The target was a LytR/AlgR family response regulator transcription factor from Spirosoma, possibly a single domain of the full protein. The site combined its proline-rich N-terminal loop, a loop bearing leucine and lysine, and nearby helical and strand segments. The binder was a 122-residue nanobody, numbered sequentially rather than by an antibody scheme.

Target sequence: MNAPLPPLSKLIKIPGIASPVQSETISHFEGFGNYSRLFFLGKSAPVVVSQTLKLFELQLPNFLRVSKSHLVNPQHIISLDNLKGRSNQLTLSNEVFVPVSRRRIDGIRTQLSVQGVH

Starting nanobody: QVQLVESGGGLVQAGGSLRLSCAASGSLSNANLLGWYRQAPGKQRELVAVIFYSGTANYADSVEGRSTISSDNAKNTVYLQLSSLKPEDTAVYYCNALYPSGRNRFGRDQYWGQGTQVTVSS

Initially, CDR2 lay against target E24, T25 and L41, framework residues met target G42 to S44, and CDR3 reached target P4, Q75, I77, I78 and L112. All structures and effects on binding were computational predictions, not measurements. Each variant carried two binder mutations and was compared with the reference, the best design up to that point.

## Variant 1: V50T and S101T

V50T with S101T was predicted to render the binder less potent at binding the target than the reference. In CDR2, T50 still contacted target L41, but replaced a methyl with a hydroxyl, probably a poorer partner for leucine. In CDR3, T101 lost the serine's marginal contacts with target P4 and G116. Binder S54 also lost its backbone hydrogen bond to target E24.

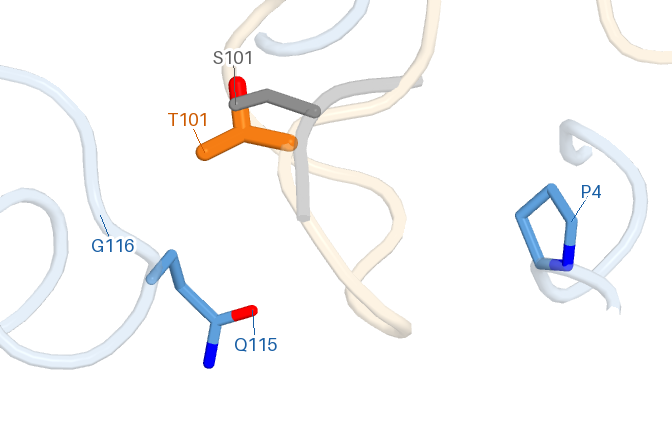
S101T near target P4, Q115 and G116, with the old side chain gray, the new one orange and target residues blue. In every panel, a dashed line is a polar contact in that particular model; some don't hold up in repeat predictions, and the text doesn't count them.

## Variant 2: F52L and F106K

F52L with F106K was a probable large impairment of binding. In CDR2, L52 kept target E24, T25 and L41 but no longer reached H76. In CDR3, F106 had rested on target L112, whereas K106 only grazed H118, and the binder shifted position. A charged side chain plausibly suited that nonpolar surface poorly, although either mutation could have contributed.

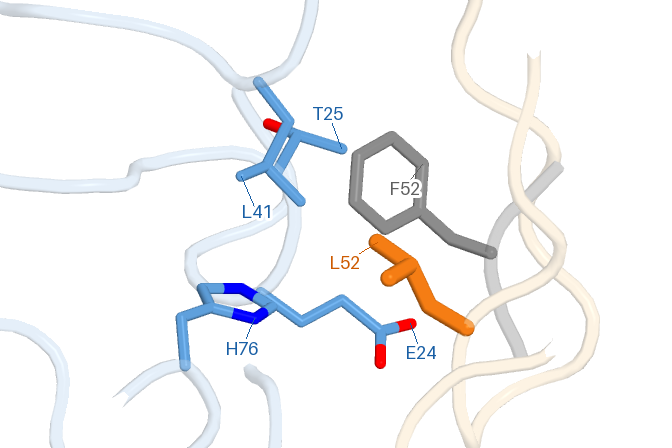
F52L with target E24, T25, L41 and H76.

## Variant 3: A31L and S101E

Carrying A31L and S101E, the binder was predicted to attach less firmly. The larger leucine in CDR1 lost the alanine's faint contact with target P7, and E101 merely brushed target G116. Binder N32 and Y53 also came away from P7, so poorer packing on this proline may have been the cost.

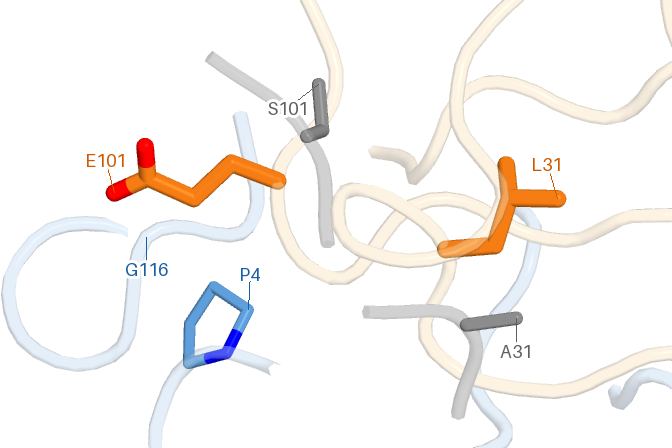
S101E and A31L, with target P4 and G116.

## Variant 4: G102F and G107L

The predicted outcome of G102F with G107L was a gain in binding. The two CDR3 glycines had made only glancing contacts, with target P4 and I77 respectively. F102 now lay against target A3 and P4, and L107 against target I77 and L112. Both presumably buried nonpolar surface that glycine, lacking a side chain, had left uncovered. This variant became the reference.

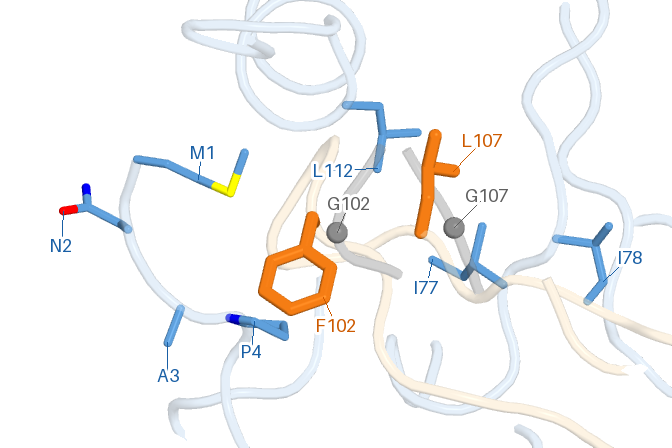
G102F and G107L with target A3, P4, I77, I78 and L112.

## Variant 5: T56Y and L107V

T56Y with L107V was predicted to leave the binder about equally potent. In CDR2, Y56 contacted target T25 as threonine had. The shorter V107 gave up target I77 and L112 for I78, exchanging one hydrophobic contact surface for another, which may explain the lack of change. The reference was retained.

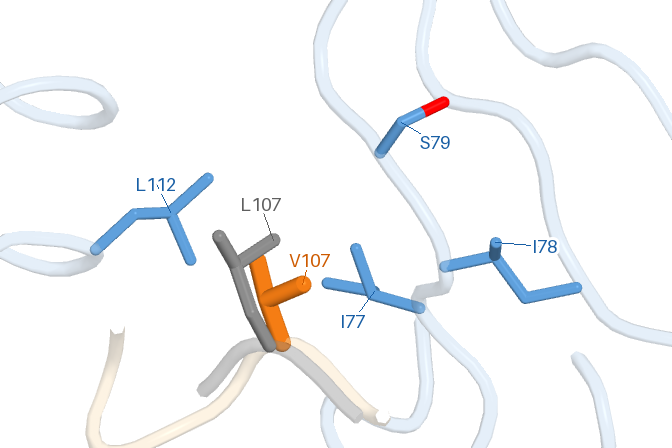
L107V with target I77, I78, S79 and L112.

## Variant 6: F52Y and R108S

F52Y with R108S was a probable impairment of binding. Y52, with its added hydroxyl, kept target E24, T25 and H76 but lost L41. In CDR3, S108 preserved the backbone pairing with target I77, while a hydrogen bond to the backbone of target Q75 replaced the arginine's packing on that residue. The new bond apparently did not offset the lost packing.

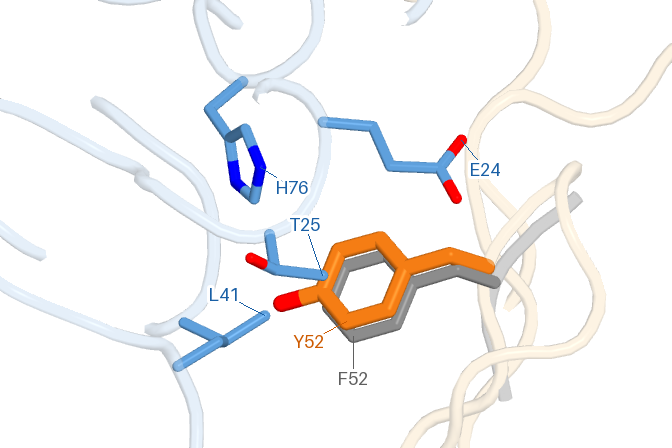
F52Y with target E24, T25, L41 and H76.

## Variant 7: T56V and F106L

Carrying T56V and F106L, the binder was predicted to attach more firmly. V56 kept the contact with target T25. L106 retained the phenylalanine's partners, target P74, Q111 and L112, and added L64, suggesting that a flexible aliphatic chain fitted this largely nonpolar patch better than a flat ring. Binder R103 also gained a hydrogen bond to the backbone of target I78. Neither mutation was tested alone, and both entered the reference.

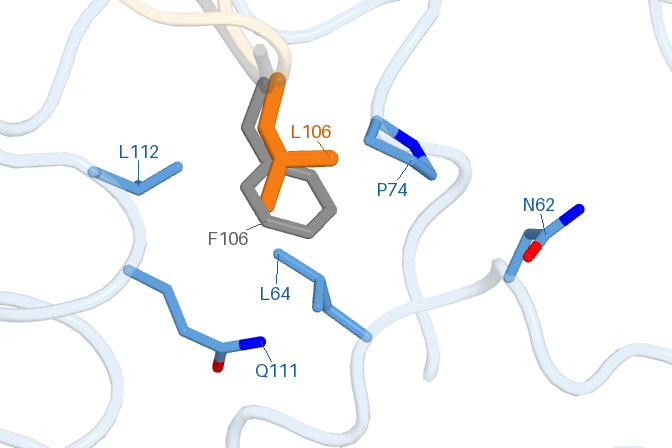
F106L with target L64, P74, Q111 and L112.

## Variant 8: Y53N and N104L

The predicted outcome of Y53N with N104L was a large loss of binding. In CDR2, Y53 had lain on target P7 and made a backbone hydrogen bond to E24. In CDR3, N104 had hydrogen-bonded to the backbone of target Q111 and S113, which a leucine side chain cannot do. Neither replacement held a stable contact, and the binding pose moved.

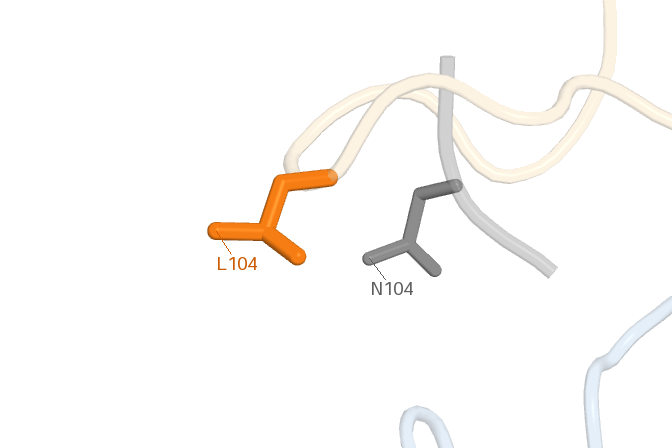
N104L, with the old binder laid onto the new pose and no target residue close enough to be drawn.

## Variant 9: V56F and L98I

V56F with L98I was predicted to render the binder much less potent. F56 still met target T25, and I98 in CDR3 still met target I78. Elsewhere, binder D61 lost its hydrogen bond to target S44 while other bonds formed. The contacts did not explain so large a decline, particularly as position 56 had accepted a tyrosine in variant 5.

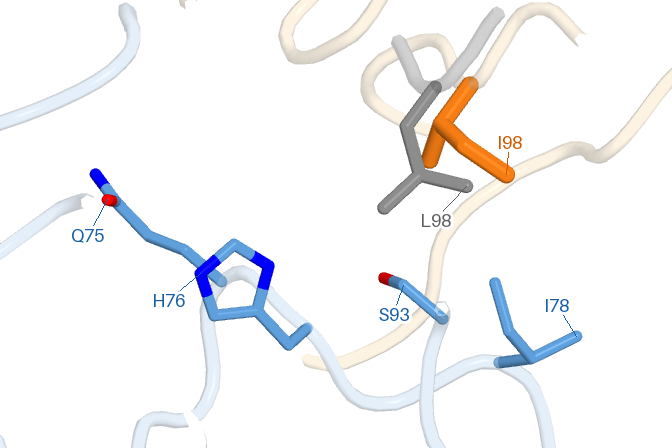
L98I with target Q75, H76, I78 and S93.

## Variant 10: S54P and R105N

S54P with R105N was a probable large impairment of binding. S54 in CDR2 had hydrogen-bonded to target E24 through both backbone and side chain. Proline, which has neither an amide hydrogen nor a hydroxyl, made no lasting contact. In CDR3, N105 lost the arginine's packing on target L5. The binder shifted, plausibly because attachments on two loops were removed together.

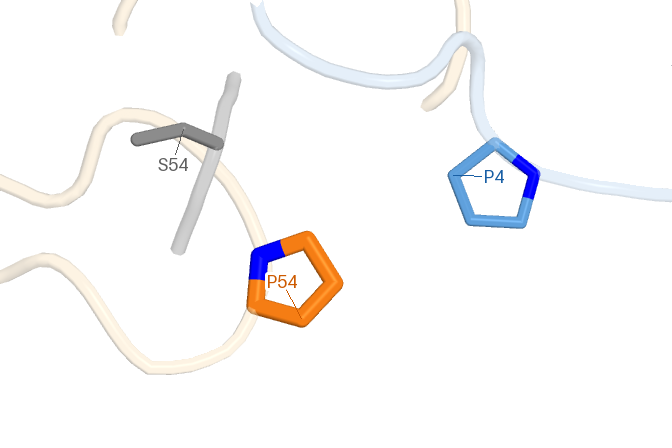
S54P near target P4, with the old binder laid onto the new pose.

## Variant 11: L33V and L98I

Carrying L33V and L98I, the binder was predicted to attach about as firmly as the reference, which was retained. In CDR1, V33 settled against target L41, which leucine had only skimmed, and I98 again kept target I78. This result pointed toward V56F as the liability in variant 9, unless L33V had masked a cost of L98I.

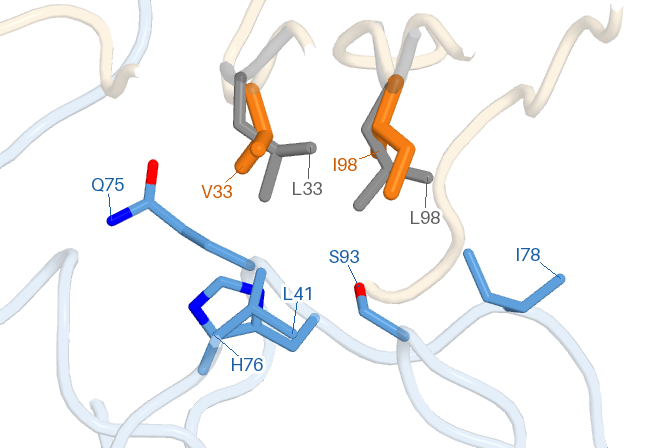
L98I and L33V with target L41, Q75, H76, I78 and S93.

## Variant 12: N30L and F102Y

The predicted outcome of N30L with F102Y was no real change in binding. Position 30 in CDR1 stayed at the margin of target P7. Y102 maintained the packing on target P4 and also reached A3, consistent with either aromatic ring being able to cover the proline. Neither mutation was carried forward.

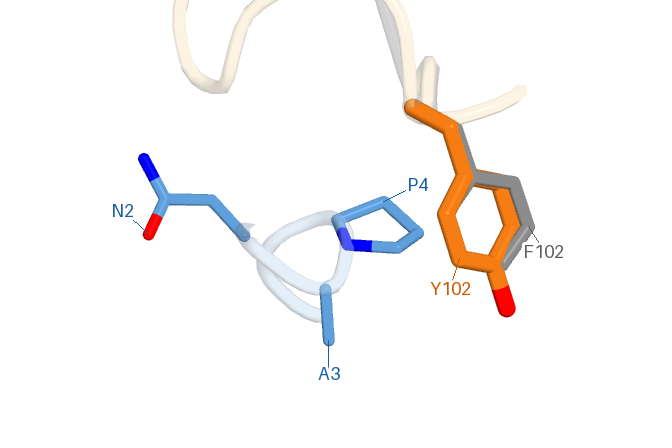
F102Y with target N2, A3 and P4.

## Variant 13: N30S and Y53K

N30S with Y53K was predicted to render the binder less potent. S30 lost an already faint contact with target P7. K53 gave up the tyrosine's packing on P7 and its backbone hydrogen bond to target E24, and formed no salt bridge with that glutamate. Together with variant 8, this suggested a preference for a ring against the proline.

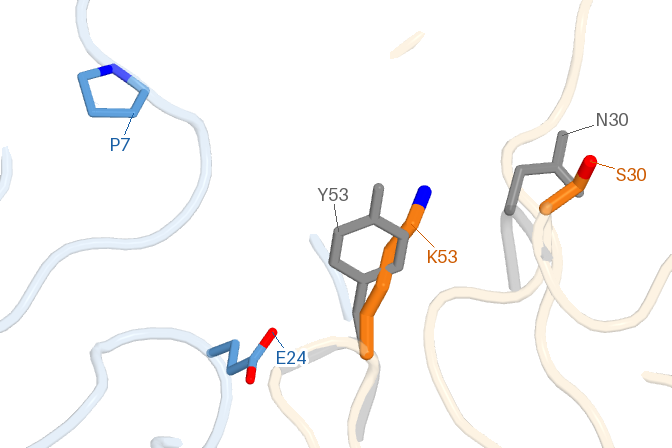
Y53K and N30S with target P7 and E24.

## Variant 14: F52L and F102I

F52L with F102I was a probable impairment of binding. L52 retained target E24 and T25 but lost L41, and I102 failed to hold target P4. Binder Y53 also lost its backbone hydrogen bond to target E24. At both positions, hydrophobicity alone seemed an inadequate substitute for the reach and flat face of a ring.

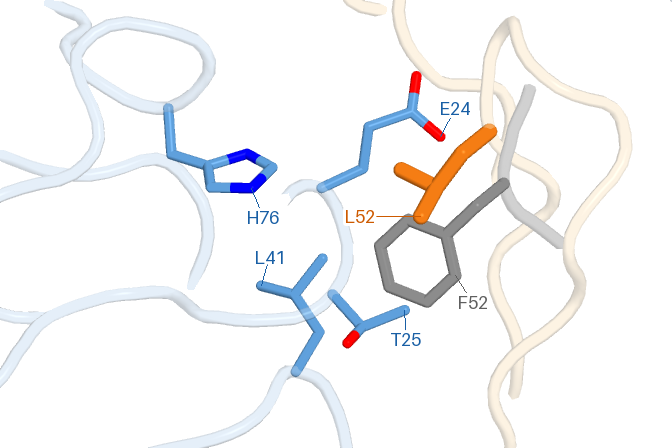
F52L with target E24, T25, L41 and H76.

## Variant 15: S54Q and R108V

Carrying S54Q and R108V, the binder was predicted to attach far less firmly. Q54 kept the backbone hydrogen bond to target E24 but lost the one made by the serine hydroxyl. V108 preserved the contacts with target Q75 and I77 and added I78, while binder N32 lost its bond to Q75. The missing hydrogen bonds may have outweighed the added packing.

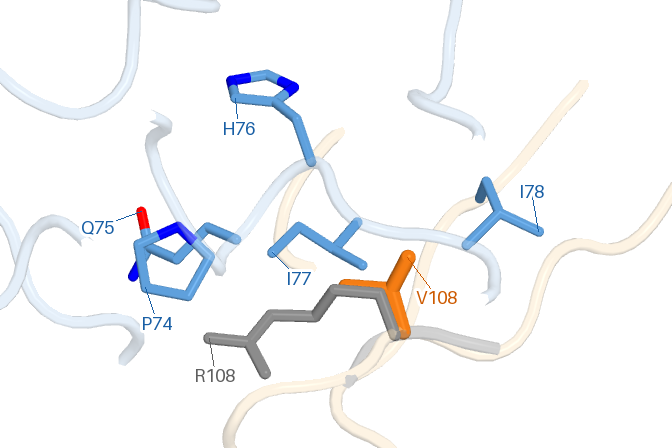
R108V with target Q75, H76, I77 and I78.

## Variant 16: S54Y and L107W

The predicted outcome of S54Y with L107W was a large loss of binding. Y54 left target E24 for P7 and Q75. W107 kept target I77 and L112 and extended to S79 and L80, but the pose shifted and binder V50 separated from target L41. The two bulky rings probably could not both be accommodated in the original arrangement.

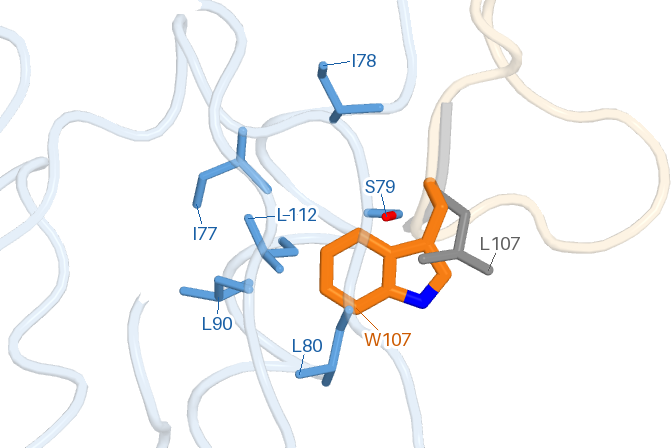
L107W with target I77, S79, L80 and L112, the old binder laid onto the new pose.

## Variant 17: F52L and L107I

F52L with L107I was predicted to render the binder much less potent. L52 again lost target L41, as did binder L47. I107 kept target L112 but exchanged I77 for I78 and S79. Since V107 had left I77 without a net penalty, and every replacement of F52 had accompanied a decline, F52L was the likelier cause, though it was never isolated.

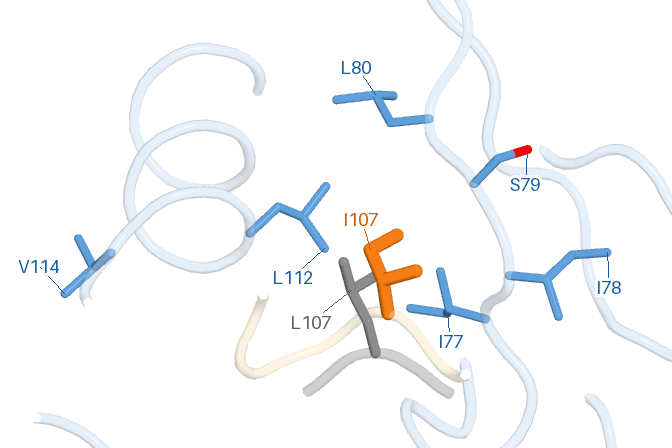
L107I with target I77, I78, S79 and L112.

## Variant 18: V50I and R108L

V50I with R108L was a probable large impairment of binding. I50 added target G42 to its contact with L41, while binder L47 lost L41, possibly through crowding. L108 kept the backbone pairing with target I77 but moved from Q75 to H76 and I78. As with serine and valine here, that pairing survived in a poorer design, hinting that the arginine side chain itself mattered.

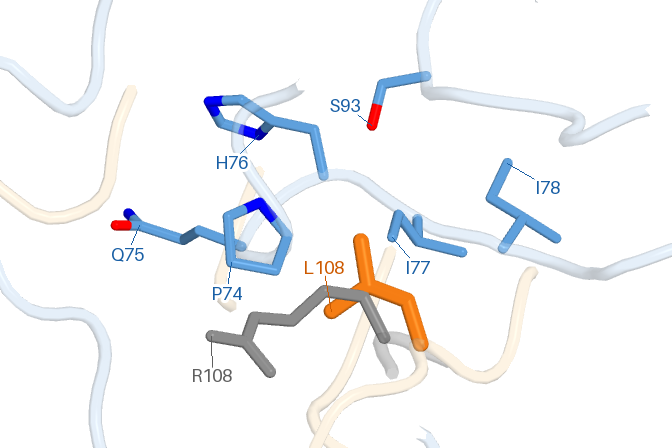
R108L with target Q75, H76, I77 and I78.

## Variant 19: L33F and N104S

Carrying L33F and N104S, the binder was predicted to attach more firmly. L33 had been marginal to target L41 and H76, whereas F33 packed against both and against Q75, presumably filling spare space. S104 replaced the asparagine's bonds to target Q111 and S113 with one to the backbone of L112. Binder R105 also gained a backbone pairing with target L5. Both mutations entered the reference, their separate shares unresolved.

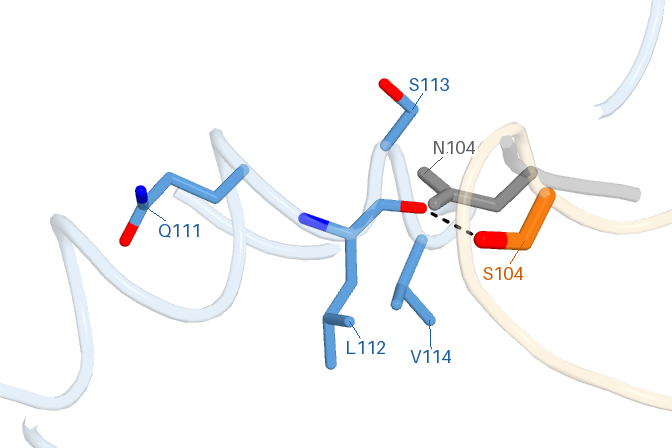
N104S with target Q111, L112, S113 and V114.

## Final design and target preferences

Variant 19 was the best design overall, combining L33F, T56V, G102F, N104S, F106L and G107L. It was predicted to bind far better than the starting nanobody, with a confidently modelled interface.

Final sequence: QVQLVESGGGLVQAGGSLRLSCAASGSLSNANFLGWYRQAPGKQRELVAVIFYSGVANYADSVEGRSTISSDNAKNTVYLQLSSLKPEDTAVYYCNALYPSFRSRLLRDQYWGQGTQVTVSS

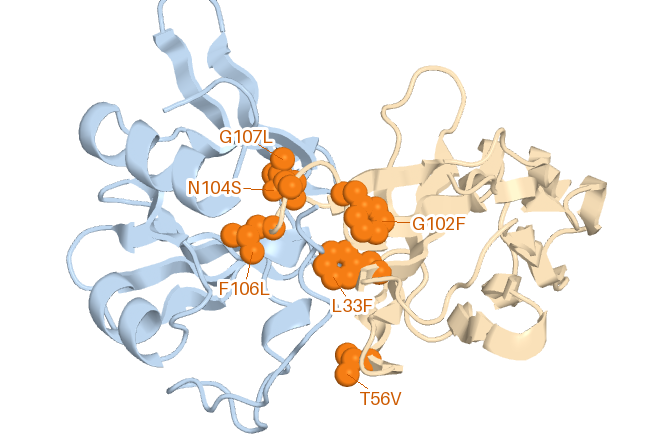
The final complex, with the target pale blue, the binder pale orange and side chains that differ from the start as orange spheres.

Because mutations came in pairs, preferences at single positions remained inferences. The predictions favored covering the target's nonpolar surfaces with side chains of matching shape. These were binder F33, V50 and F52 around target L41, aromatic rings at binder 53 and 102 against target P7 and P4, and leucines at binder 106 and 107 on the patch formed by target L64, P74, I77 and L112.

Among polar contacts, they favored binder S54 bonded to target E24, a small hydrogen-bond donor at binder 104 facing the backbone near target L112, and binder R108 lying along target Q75. The framework bonds from binder D61 and E64 to target S44 and K43 were present in both the starting and final designs but were not tested by mutation.

The predictions disfavored variants that replaced binder F52, Y53, S54 or R108, or that placed lysine at 106, leucine at 104, phenylalanine at 56 or tryptophan at 107. Changes at binder 30, 31 and 101, on the edge of the site, brought no predicted benefit. Added bulk appeared useful chiefly where it filled open space without disturbing the hydrogen bonds to target E24 and Q75.